# Mutations in a nanobody against a Shewanella DUF1488 domain-containing protein

The target is a DUF1488 domain-containing protein from Shewanella. Both the structures and the verdicts on binding below come from computation, not from laboratory measurement.

Target sequence: MNQSIIFTDIVEWDEALKQVYLIVQVQGVNVSCFIKPAIIEKLTSTTIKNGTEALVAFEQVRFDIEDLAEALIESESFDEHGHIYIE

Starting nanobody, with residues numbered in order from the first one: QVQLVESGGGLVQPGGSLRLSCAASGITISNKIVGWYRQAPGKQRELVARSFRNGQTTYADSVKGRFTISRDNDKSTVYLQMNSLKPEDTAVYYCNILSVDAAEVKIYDSWGQGTQVTVSS

In silico complex, binder last:
Amino acid sequence: MNQSIIFTDIVEWDEALKQVYLIVQVQGVNVSCFIKPAIIEKLTSTTIKNGTEALVAFEQVRFDIEDLAEALIESESFDEHGHIYIE
Amino acid sequence: QVQLVESGGGLVQPGGSLRLSCAASGITISNKIVGWYRQAPGKQRELVARSFRNGQTTYADSVKGRFTISRDNDKSTVYLQMNSLKPEDTAVYYCNILSVDAAEVKIYDSWGQGTQVTVSS
């Protein structure tokens, strides 16, 4: 069991950037994971018009998004600010 | 290698029923998003039904109440039960499975070759 990656229940809509973010604990440190609506739209085959719709759709595909995030973390694909982007 | 094979299509009269099957080999479907799409001549491919990992299903408005998606994870098979068929349901029906490609960090679509459904009086 890998205790270095823990997905939290902290998920919100960033209105300024028009994206979802999720907090993931990596080695006990909080890491922001940013998810563009386009990937969620692909997974759900829906169109997202606002933050409420984005969060509802995200919950349908949370497991898939978490798999993508885990792959990025394991490959150390952090940006220069230590963030993960799923797009 | 992943292979999806659809079956169960055919010619049926309006009001009839068909059950489509999609046998998946080389892939485990229990942790995948699975679905059915259709494409009629001269039209764009459209979503018919989806089954998510969390147990939820969604349907196109045009088929709600008439079509049911289901899956048998042990047999790696996805189903579409189609009742009360109408001429406008005439299309090639495609099975679709979405999976994560960890190496590319992308969503990968697996598609069958399709099965023809023709509804005519």

1. Q: Characterise the effect of Q56->E (CDR2) and E104->A (CDR3) on binding to the target.

A: Binding is predicted to be about unaltered, and the starting nanobody remains the best design so far. Q56 hydrogen-bonds to the target's Q60, and E56 does the same. E104 has no steady contact with the target, and neither does A104. The likely reason for the tie is that glutamate is close to glutamine in size and can still hydrogen-bond to a neutral, polar partner.

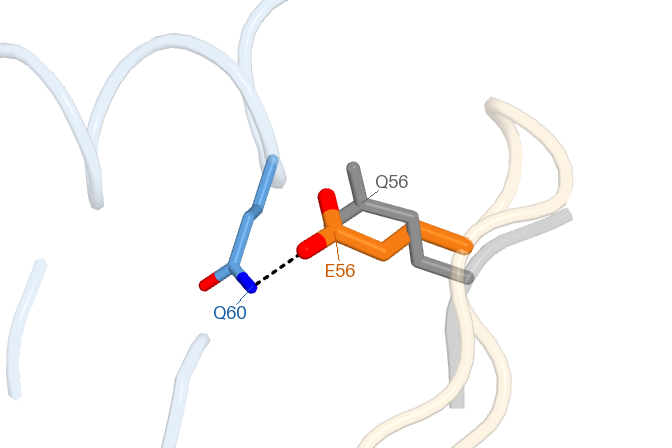
Q56->E beside the target's Q60, with the old side chain in gray, the new one in orange and the target in blue. In every panel, a dashed line is a polar contact in that particular model; the text counts only contacts that most of the models share.

2. Q: Briefly: N31->D (CDR1) with N54->R (CDR2), and binding?

A: The pair is predicted to impair it, so neither mutation is kept. In the best design so far, N31 only grazes the target's D64, while N54 rests against the target's Q60. The model does not place either new side chain reliably, so their contacts are unknown. One plausible cause is charge: D31 brings a negative group near D64, which is also negative. How much R54 contributes cannot be separated out.

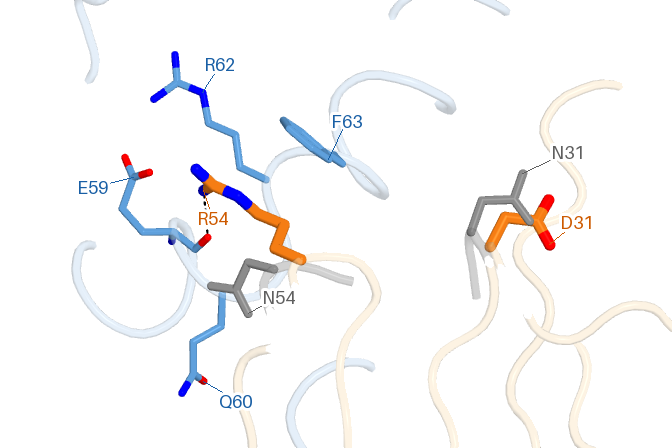
N54->R and N31->D, with the target's E59, Q60, R62 and F63.

3. Q: I hope you don't mind my asking, but do N31->I (CDR1) and R50->G (CDR2) reduce how well the binder holds onto the target?

A: Yes, the hold is predicted to be much reduced, and the best design so far stands. The side chain of R50 hydrogen-bonds to the backbone of the target's L43. Glycine has no side chain to do that, which probably accounts for part of the loss. I31 replaces a polar residue that had only a marginal contact with D64, and its share is unclear. The modelled position of this variant is itself uncertain.

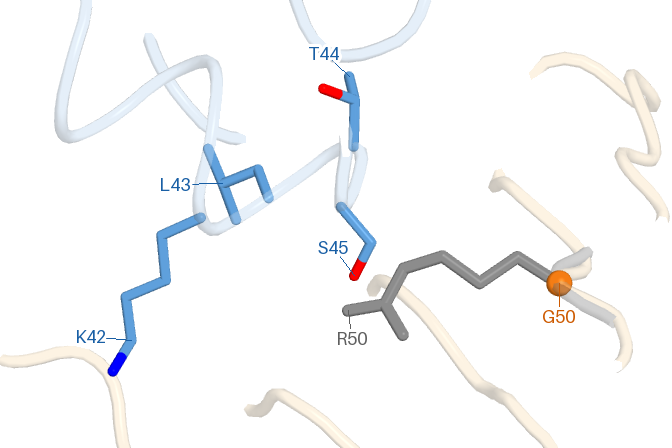
R50->G laid onto the earlier design's pose, near the target's K42, L43, T44 and S45.

4. Q: Estimate whether R50->F (CDR2) and I107->Y (CDR3) improve, impair or maintain binding.

A: They likely impair it, by the model's prediction, and are dropped. R50 holds the backbone of the target's L43 through a hydrogen bond, and I107 sits against the target's I39, K42, L43 and L68. Phenylalanine cannot hydrogen-bond through its side chain, so that link is presumably lost. Tyrosine is also larger and more polar than isoleucine, but the new contacts are not predicted with confidence, and the two mutations cannot be told apart.

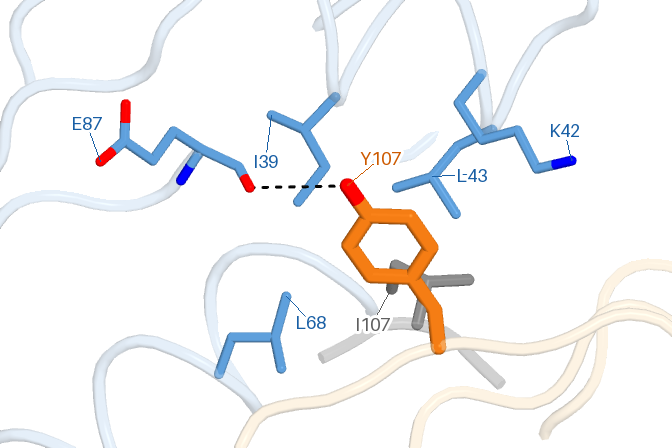
I107->Y, with the target's I39, K42, L43, L68 and E87.

5. Q: Characterise the effect of T58->V (CDR2) and A102->T (CDR3) on binding to the target.

A: Binding is predicted to be about unaltered, and the best design so far stays as it was. Position 58 touches the target's Q60 only lightly, before and after. A102 skims the target's A71, whereas T102 settles against it. Elsewhere, the binder's R53 loses its hydrogen bond to the backbone of the target's F63. The gain and the loss may offset each other, though the contacts alone cannot prove it.

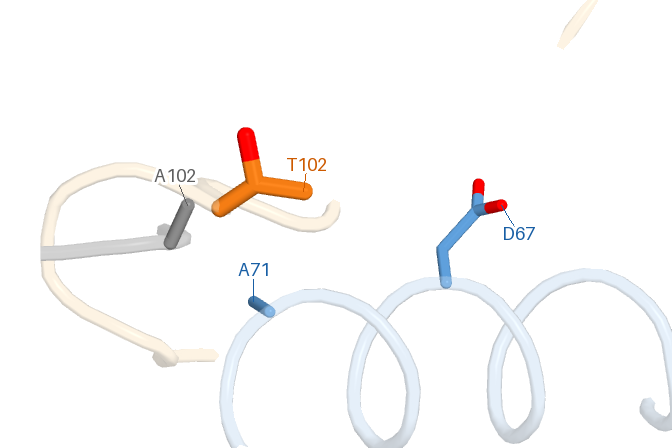
A102->T, with the target's D67 and A71.

6. Q: Briefly: I33->V (CDR1) with N54->T (CDR2), and binding?

A: The pair is predicted to impair it badly, and neither mutation goes forward. I33 lies against the target's L43 and D64, and N54 against the target's Q60. Both replacements are mild on paper. Valine is smaller than isoleucine and may fill the space by L43 less well, but that hardly explains so large a drop, and the new contacts cannot be read with confidence.

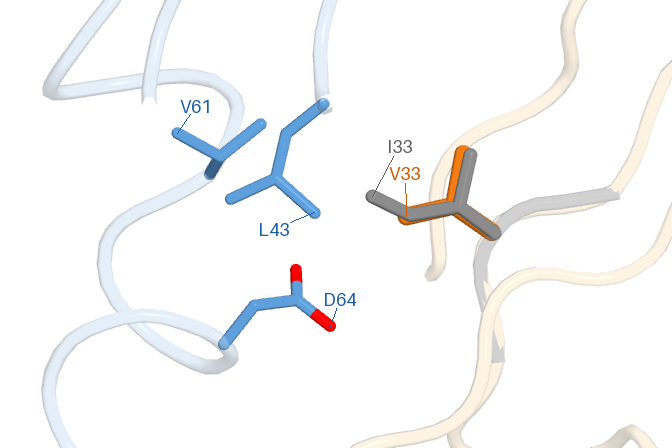
I33->V laid onto the earlier design's pose, with the target's L43, V61 and D64.

7. Q: I hope you don't mind my asking, but do R50->S and R53->M, both in CDR2, reduce how well the binder holds onto the target?

A: Yes, the predicted hold is much reduced, and the best design so far is unchanged. R53 forms salt bridges with the target's D64 and D67, packs against F63 and hydrogen-bonds to F63's backbone. Methionine carries no charge, so it cannot replace the salt bridges. R50 also gives up its long side chain, which reached the backbone of L43, for a short one. Either loss could matter, and this design does not separate them.

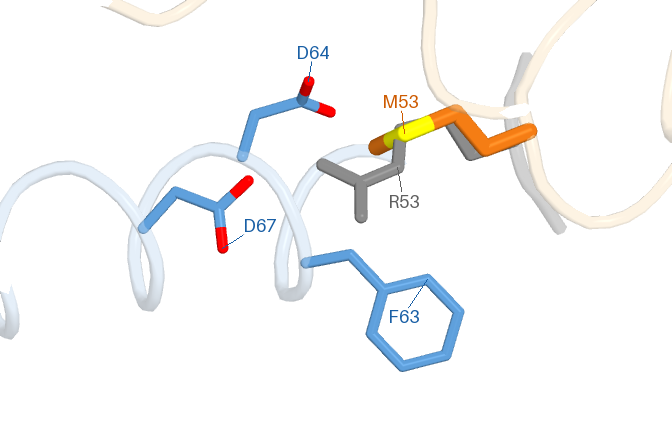
R53->M laid onto the earlier design's pose, with the target's F63, D64 and D67.

8. Q: Estimate whether F52->I (CDR2) and I107->M (CDR3) improve, impair or maintain binding.

A: They likely impair it, and the predicted loss is large, so both are discarded. F52 covers the target's T44, Q60 and V61, while I107 covers I39, K42, L43 and L68. Isoleucine is smaller than phenylalanine and lacks its aromatic ring, so it probably covers less of that first patch. The new arrangement is poorly determined, and M107 may share the blame.

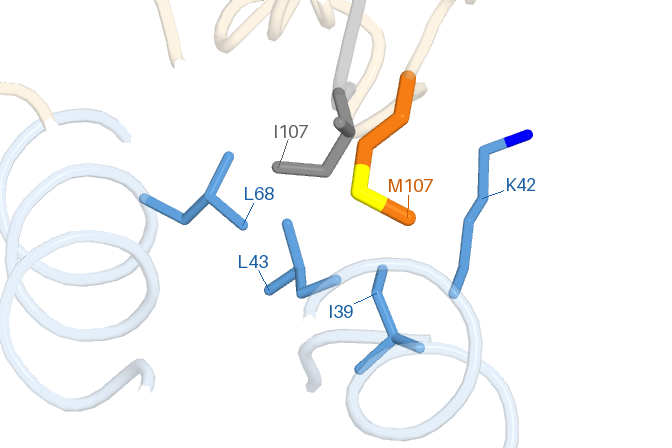
I107->M, with the target's I39, K42, L43 and L68.

9. Q: Characterise the effect of V100->W and I107->M, both in CDR3, on binding to the target.

A: Binding is predicted to suffer, and the best design so far remains in place. V100 packs against the target's L68, which I107 also touches along with I39, K42 and L43. Tryptophan is far bulkier than valine and may not fit where valine did. That is only an inference, because neither new side chain is placed with confidence and both mutations fall in the same region.

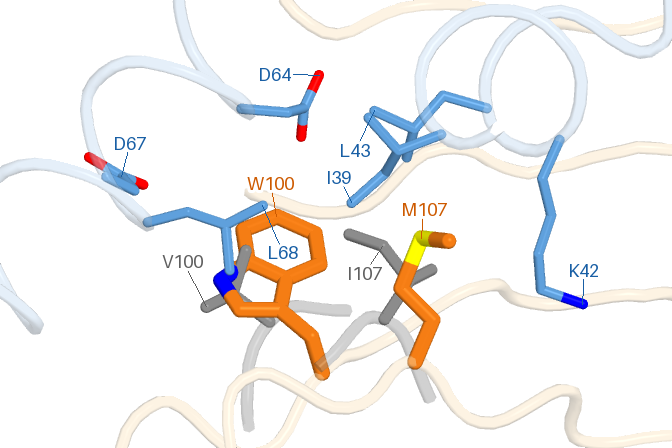
I107->M and V100->W, with the target's I39, K42, L43, D64, D67 and L68.

10. Q: Briefly: K106->T with D109->E, both in CDR3, and binding?

A: The pair is predicted to improve it. Both mutations are carried forward, and this becomes the best design so far. The contacts offer little explanation: K106 only brushes the target's L68, as does T106, and position 109 has no steady contact with the target before or after. The benefit belongs to the pair, since neither mutation is tested alone.

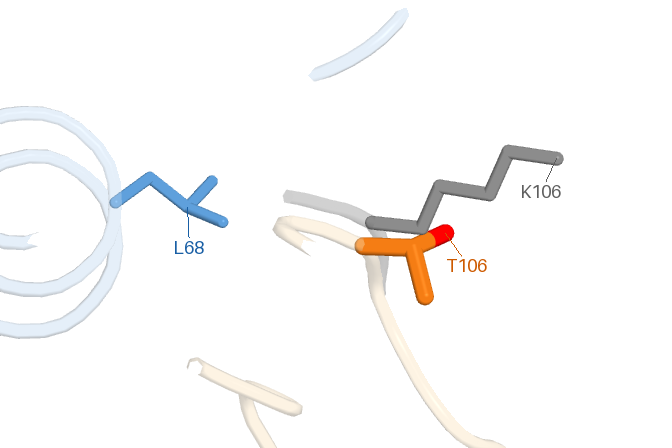
K106->T beside the target's L68.

11. Q: I hope you don't mind my asking, but do F52->H and R53->Y, both in CDR2, reduce how well the binder holds onto the target?

A: Yes, the hold is predicted to be much reduced, and the design with T106 and E109 stays the best so far. F52 packs on the target's T44, Q60 and V61, and R53 pairs with the acidic D64 and D67. Tyrosine is uncharged, so those salt bridges are presumably lost. Histidine is also more polar than phenylalanine. The model does not settle where either new side chain goes.

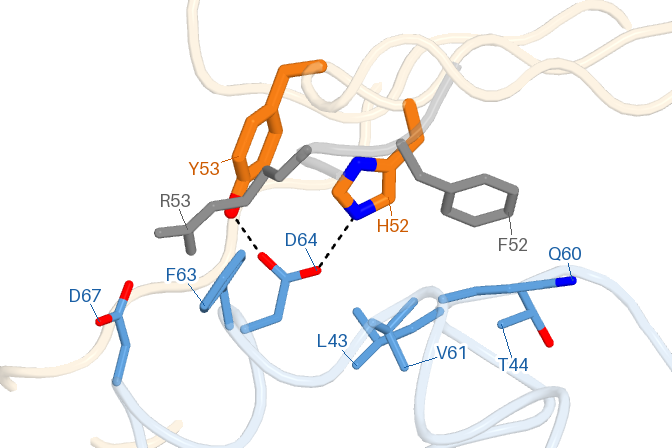
F52->H and R53->Y, with the target's L43, T44, Q60, V61, F63, D64 and D67.

12. Q: Estimate whether R50->K (CDR2) and S99->A (CDR3) improve, impair or maintain binding.

A: They likely improve it, according to the prediction. Both are kept, so the best design so far now carries T106, E109, K50 and A99. R50 hydrogen-bonds to the backbone of the target's L43. K50 instead hydrogen-bonds to the target's S45 and packs on T44 and S45. Lysine keeps the positive charge and the length, which may be why the switch is tolerated or better. Position 99 has no steady contact either way, so its part is unknown.

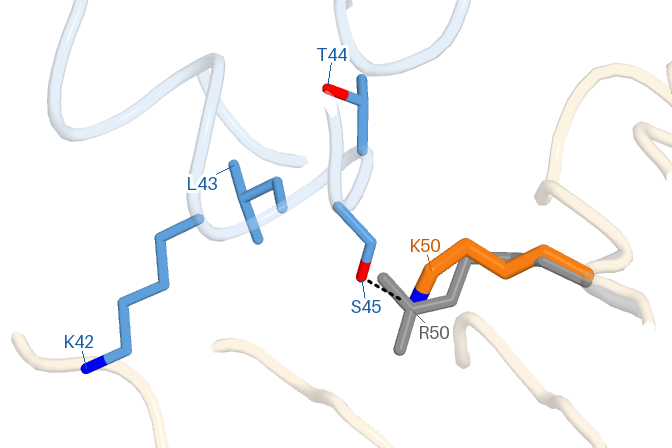
R50->K, with the target's K42, L43, T44 and S45.

13. Q: Characterise the effect of F52->L (CDR2) and T106->N (CDR3) on binding to the target.

A: Binding is predicted to suffer greatly, and the best design so far is retained. F52 reaches the target's T44, Q60 and V61, but L52 keeps only Q60, plausibly because it is smaller and not aromatic. Hydrogen bonds from N54 to the backbone of the target's E59 and from Q56 to Q60 also disappear, while L98 gains packing on K42. N106 still just grazes L68, as T106 does.

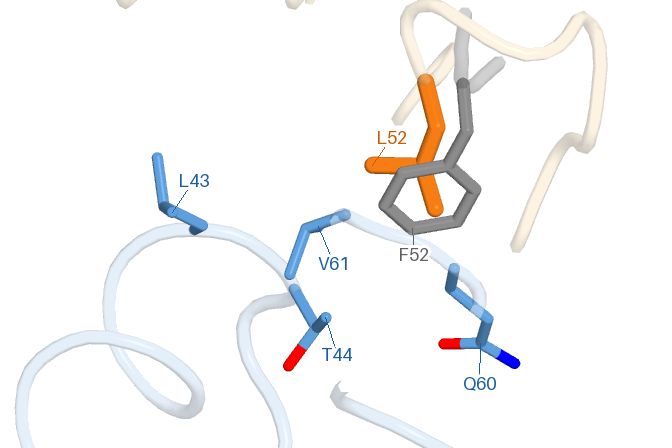
F52->L, with the target's L43, T44, Q60 and V61.

14. Q: Briefly: Q56->E (CDR2) with I107->V (CDR3), and binding?

A: No real effect is predicted, and the best design so far is unchanged. E56 keeps the hydrogen bond to the target's Q60. I107 packs on the target's I39, K42 and L43, while V107 keeps K42 and L43 but lets go of I39. Valine is still a compact, greasy side chain, which probably explains why so little changes.

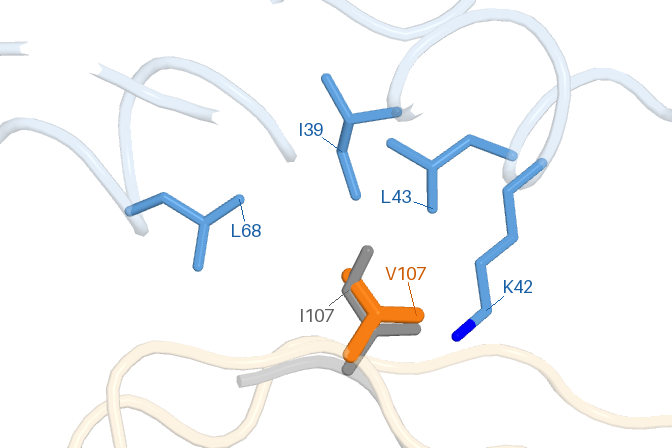
I107->V, with the target's I39, K42, L43 and L68.

15. Q: I hope you don't mind my asking, but do K50->L (CDR2) and T106->Y (CDR3) reduce how well the binder holds onto the target?

A: Yes, the hold is predicted to be reduced, so neither mutation is adopted. K50 packs on the target's T44 and S45 and hydrogen-bonds to S45. L50 retains only T44, as its side chain cannot hydrogen-bond. Y106 touches L68 as lightly as T106 does. E109 gains a salt bridge with the target's K42, yet V100 loses its packing on D67, and the balance is still unfavourable.

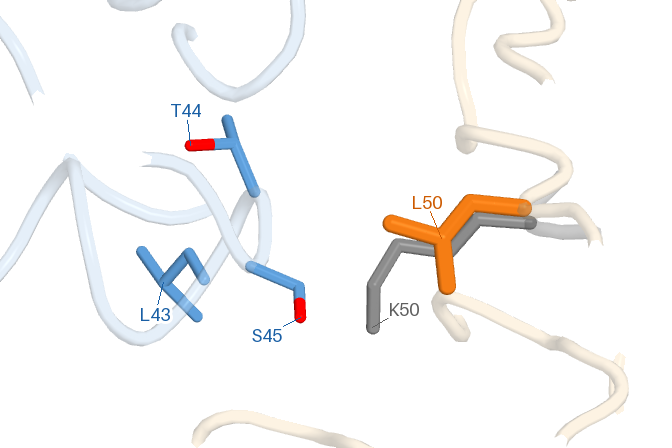
K50->L, with the target's L43, T44 and S45.

16. Q: Estimate whether A102->T and I107->V, both in CDR3, improve, impair or maintain binding.

A: They likely maintain it, by prediction, and the best design so far stands. A102 lightly touches the target's A71, while T102 packs on D67 instead. V100 gives up its own packing on D67, so one contact seems to stand in for another. V107 keeps all three partners of I107: the target's I39, K42 and L43.

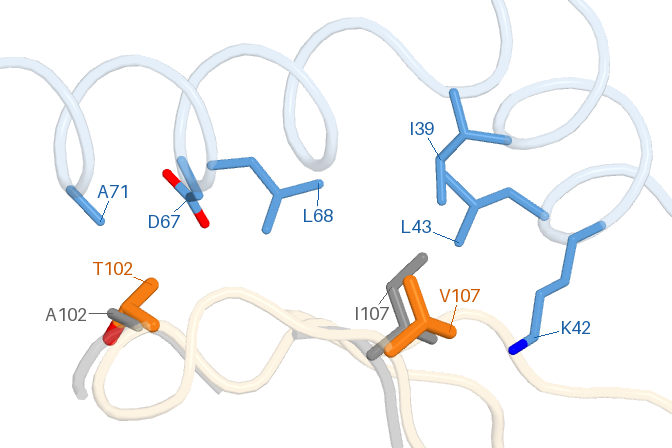
I107->V and A102->T, with the target's I39, K42, L43, D67, L68 and A71.

17. Q: Characterise the effect of K50->R (CDR2) and V105->G (CDR3) on binding to the target.

A: Binding is predicted to suffer greatly, and both mutations are rejected. K50 contacts the target's T44 and S45, and V105 packs on the target's L72. Glycine has no side chain to cover L72, which probably accounts for much of the loss, since arginine at position 50 already served in the starting nanobody. Still, the new contacts are uncertain and the two mutations are not separated.

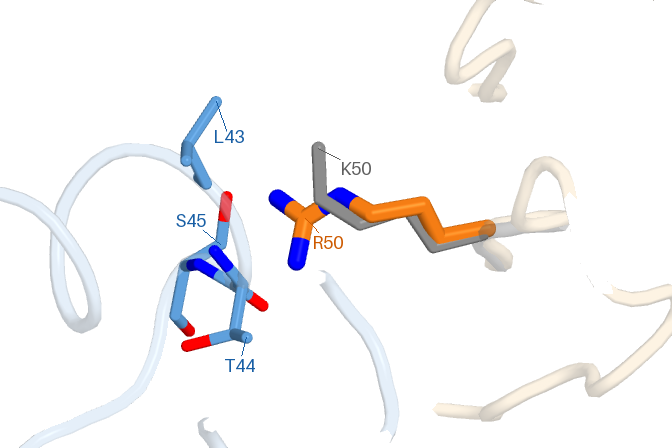
K50->R laid onto the earlier design's pose, with the target's L43, T44 and S45.

18. Q: Briefly: K50->L with N54->V, both in CDR2, and binding?

A: The pair is predicted to impair it, and the best design so far holds its place. L50 again keeps T44 but loses both the packing and the hydrogen bond to the target's S45. N54 hydrogen-bonds to the backbone of the target's E59, whereas V54 packs on Q60 and F63. Extra greasy contact apparently does not make up for the polar links lost at these two positions.

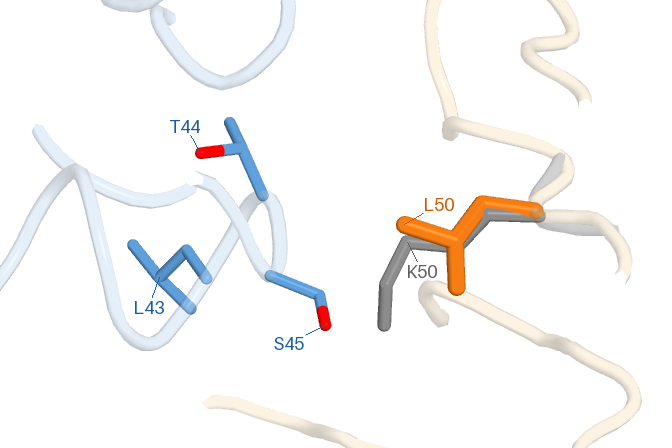
K50->L, with the target's L43, T44 and S45.

19. Q: I hope you don't mind my asking, but do D101->N and A102->T, both in CDR3, reduce how well the binder holds onto the target?

A: No, the hold is predicted to be about unaffected, and neither mutation is taken up. Position 101 has no steady contact with the target before or after. T102 packs on the target's D67, where A102 only skimmed A71, while V100 lets go of D67. As before, a contact gained beside one lost may explain the tie.

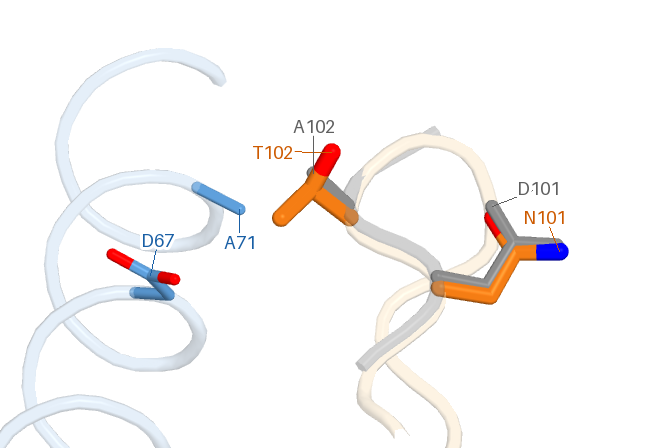
A102->T and D101->N, with the target's D67 and A71.

The best design overall is the one reached with R50->K and S99->A on top of K106->T and D109->E. It is predicted to bind far better than the starting nanobody, with moderate confidence in its modelled interface.

Final sequence: QVQLVESGGGLVQPGGSLRLSCAASGITISNKIVGWYRQAPGKQRELVAKSFRNGQTTYADSVKGRFTISRDNDKSTVYLQMNSLKPEDTAVYYCNILAVDAAEVTIYESWGQGTQVTVSS

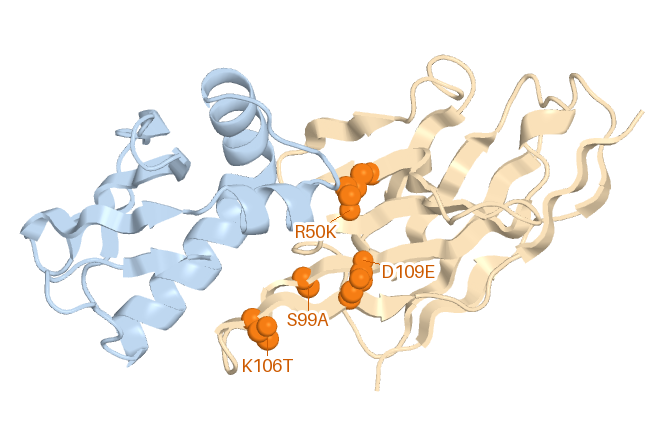
The whole final complex, with the target in pale blue, the binder in pale orange and the side chains that differ from the start as orange spheres.

Q: What does this target want from a binder?

A: The predictions favor a greasy surface with a few well-placed polar and charged groups. At position 52 they favor phenylalanine over the target's T44, Q60 and V61; isoleucine, histidine and leucine all come out far worse, though each arrives with a second mutation. At 53 they favor arginine, which faces the acidic D64 and D67; uncharged methionine and tyrosine appear only in pairs that do far worse.

Position 50 seems to want a long, positive side chain that can hydrogen-bond near L43 and S45. Lysine is in the best design and arginine in the starting one, while leucine falls short with two different partners. Glycine, phenylalanine and serine also appear only in losing pairs.

In CDR3, compact greasy residues are favored: valine at 100 and 105, and isoleucine or valine at 107. Tryptophan at 100, glycine at 105, and methionine or tyrosine at 107 are best avoided, though none is tested alone. Isoleucine at 33 and asparagine at 54 also look worth keeping, with the same doubt. At 56, glutamine and glutamate serve equally well, and threonine at 102 is tolerated but brings no gain. The mutations at 99, 106 and 109 belong to improved designs, but their contacts do not show why.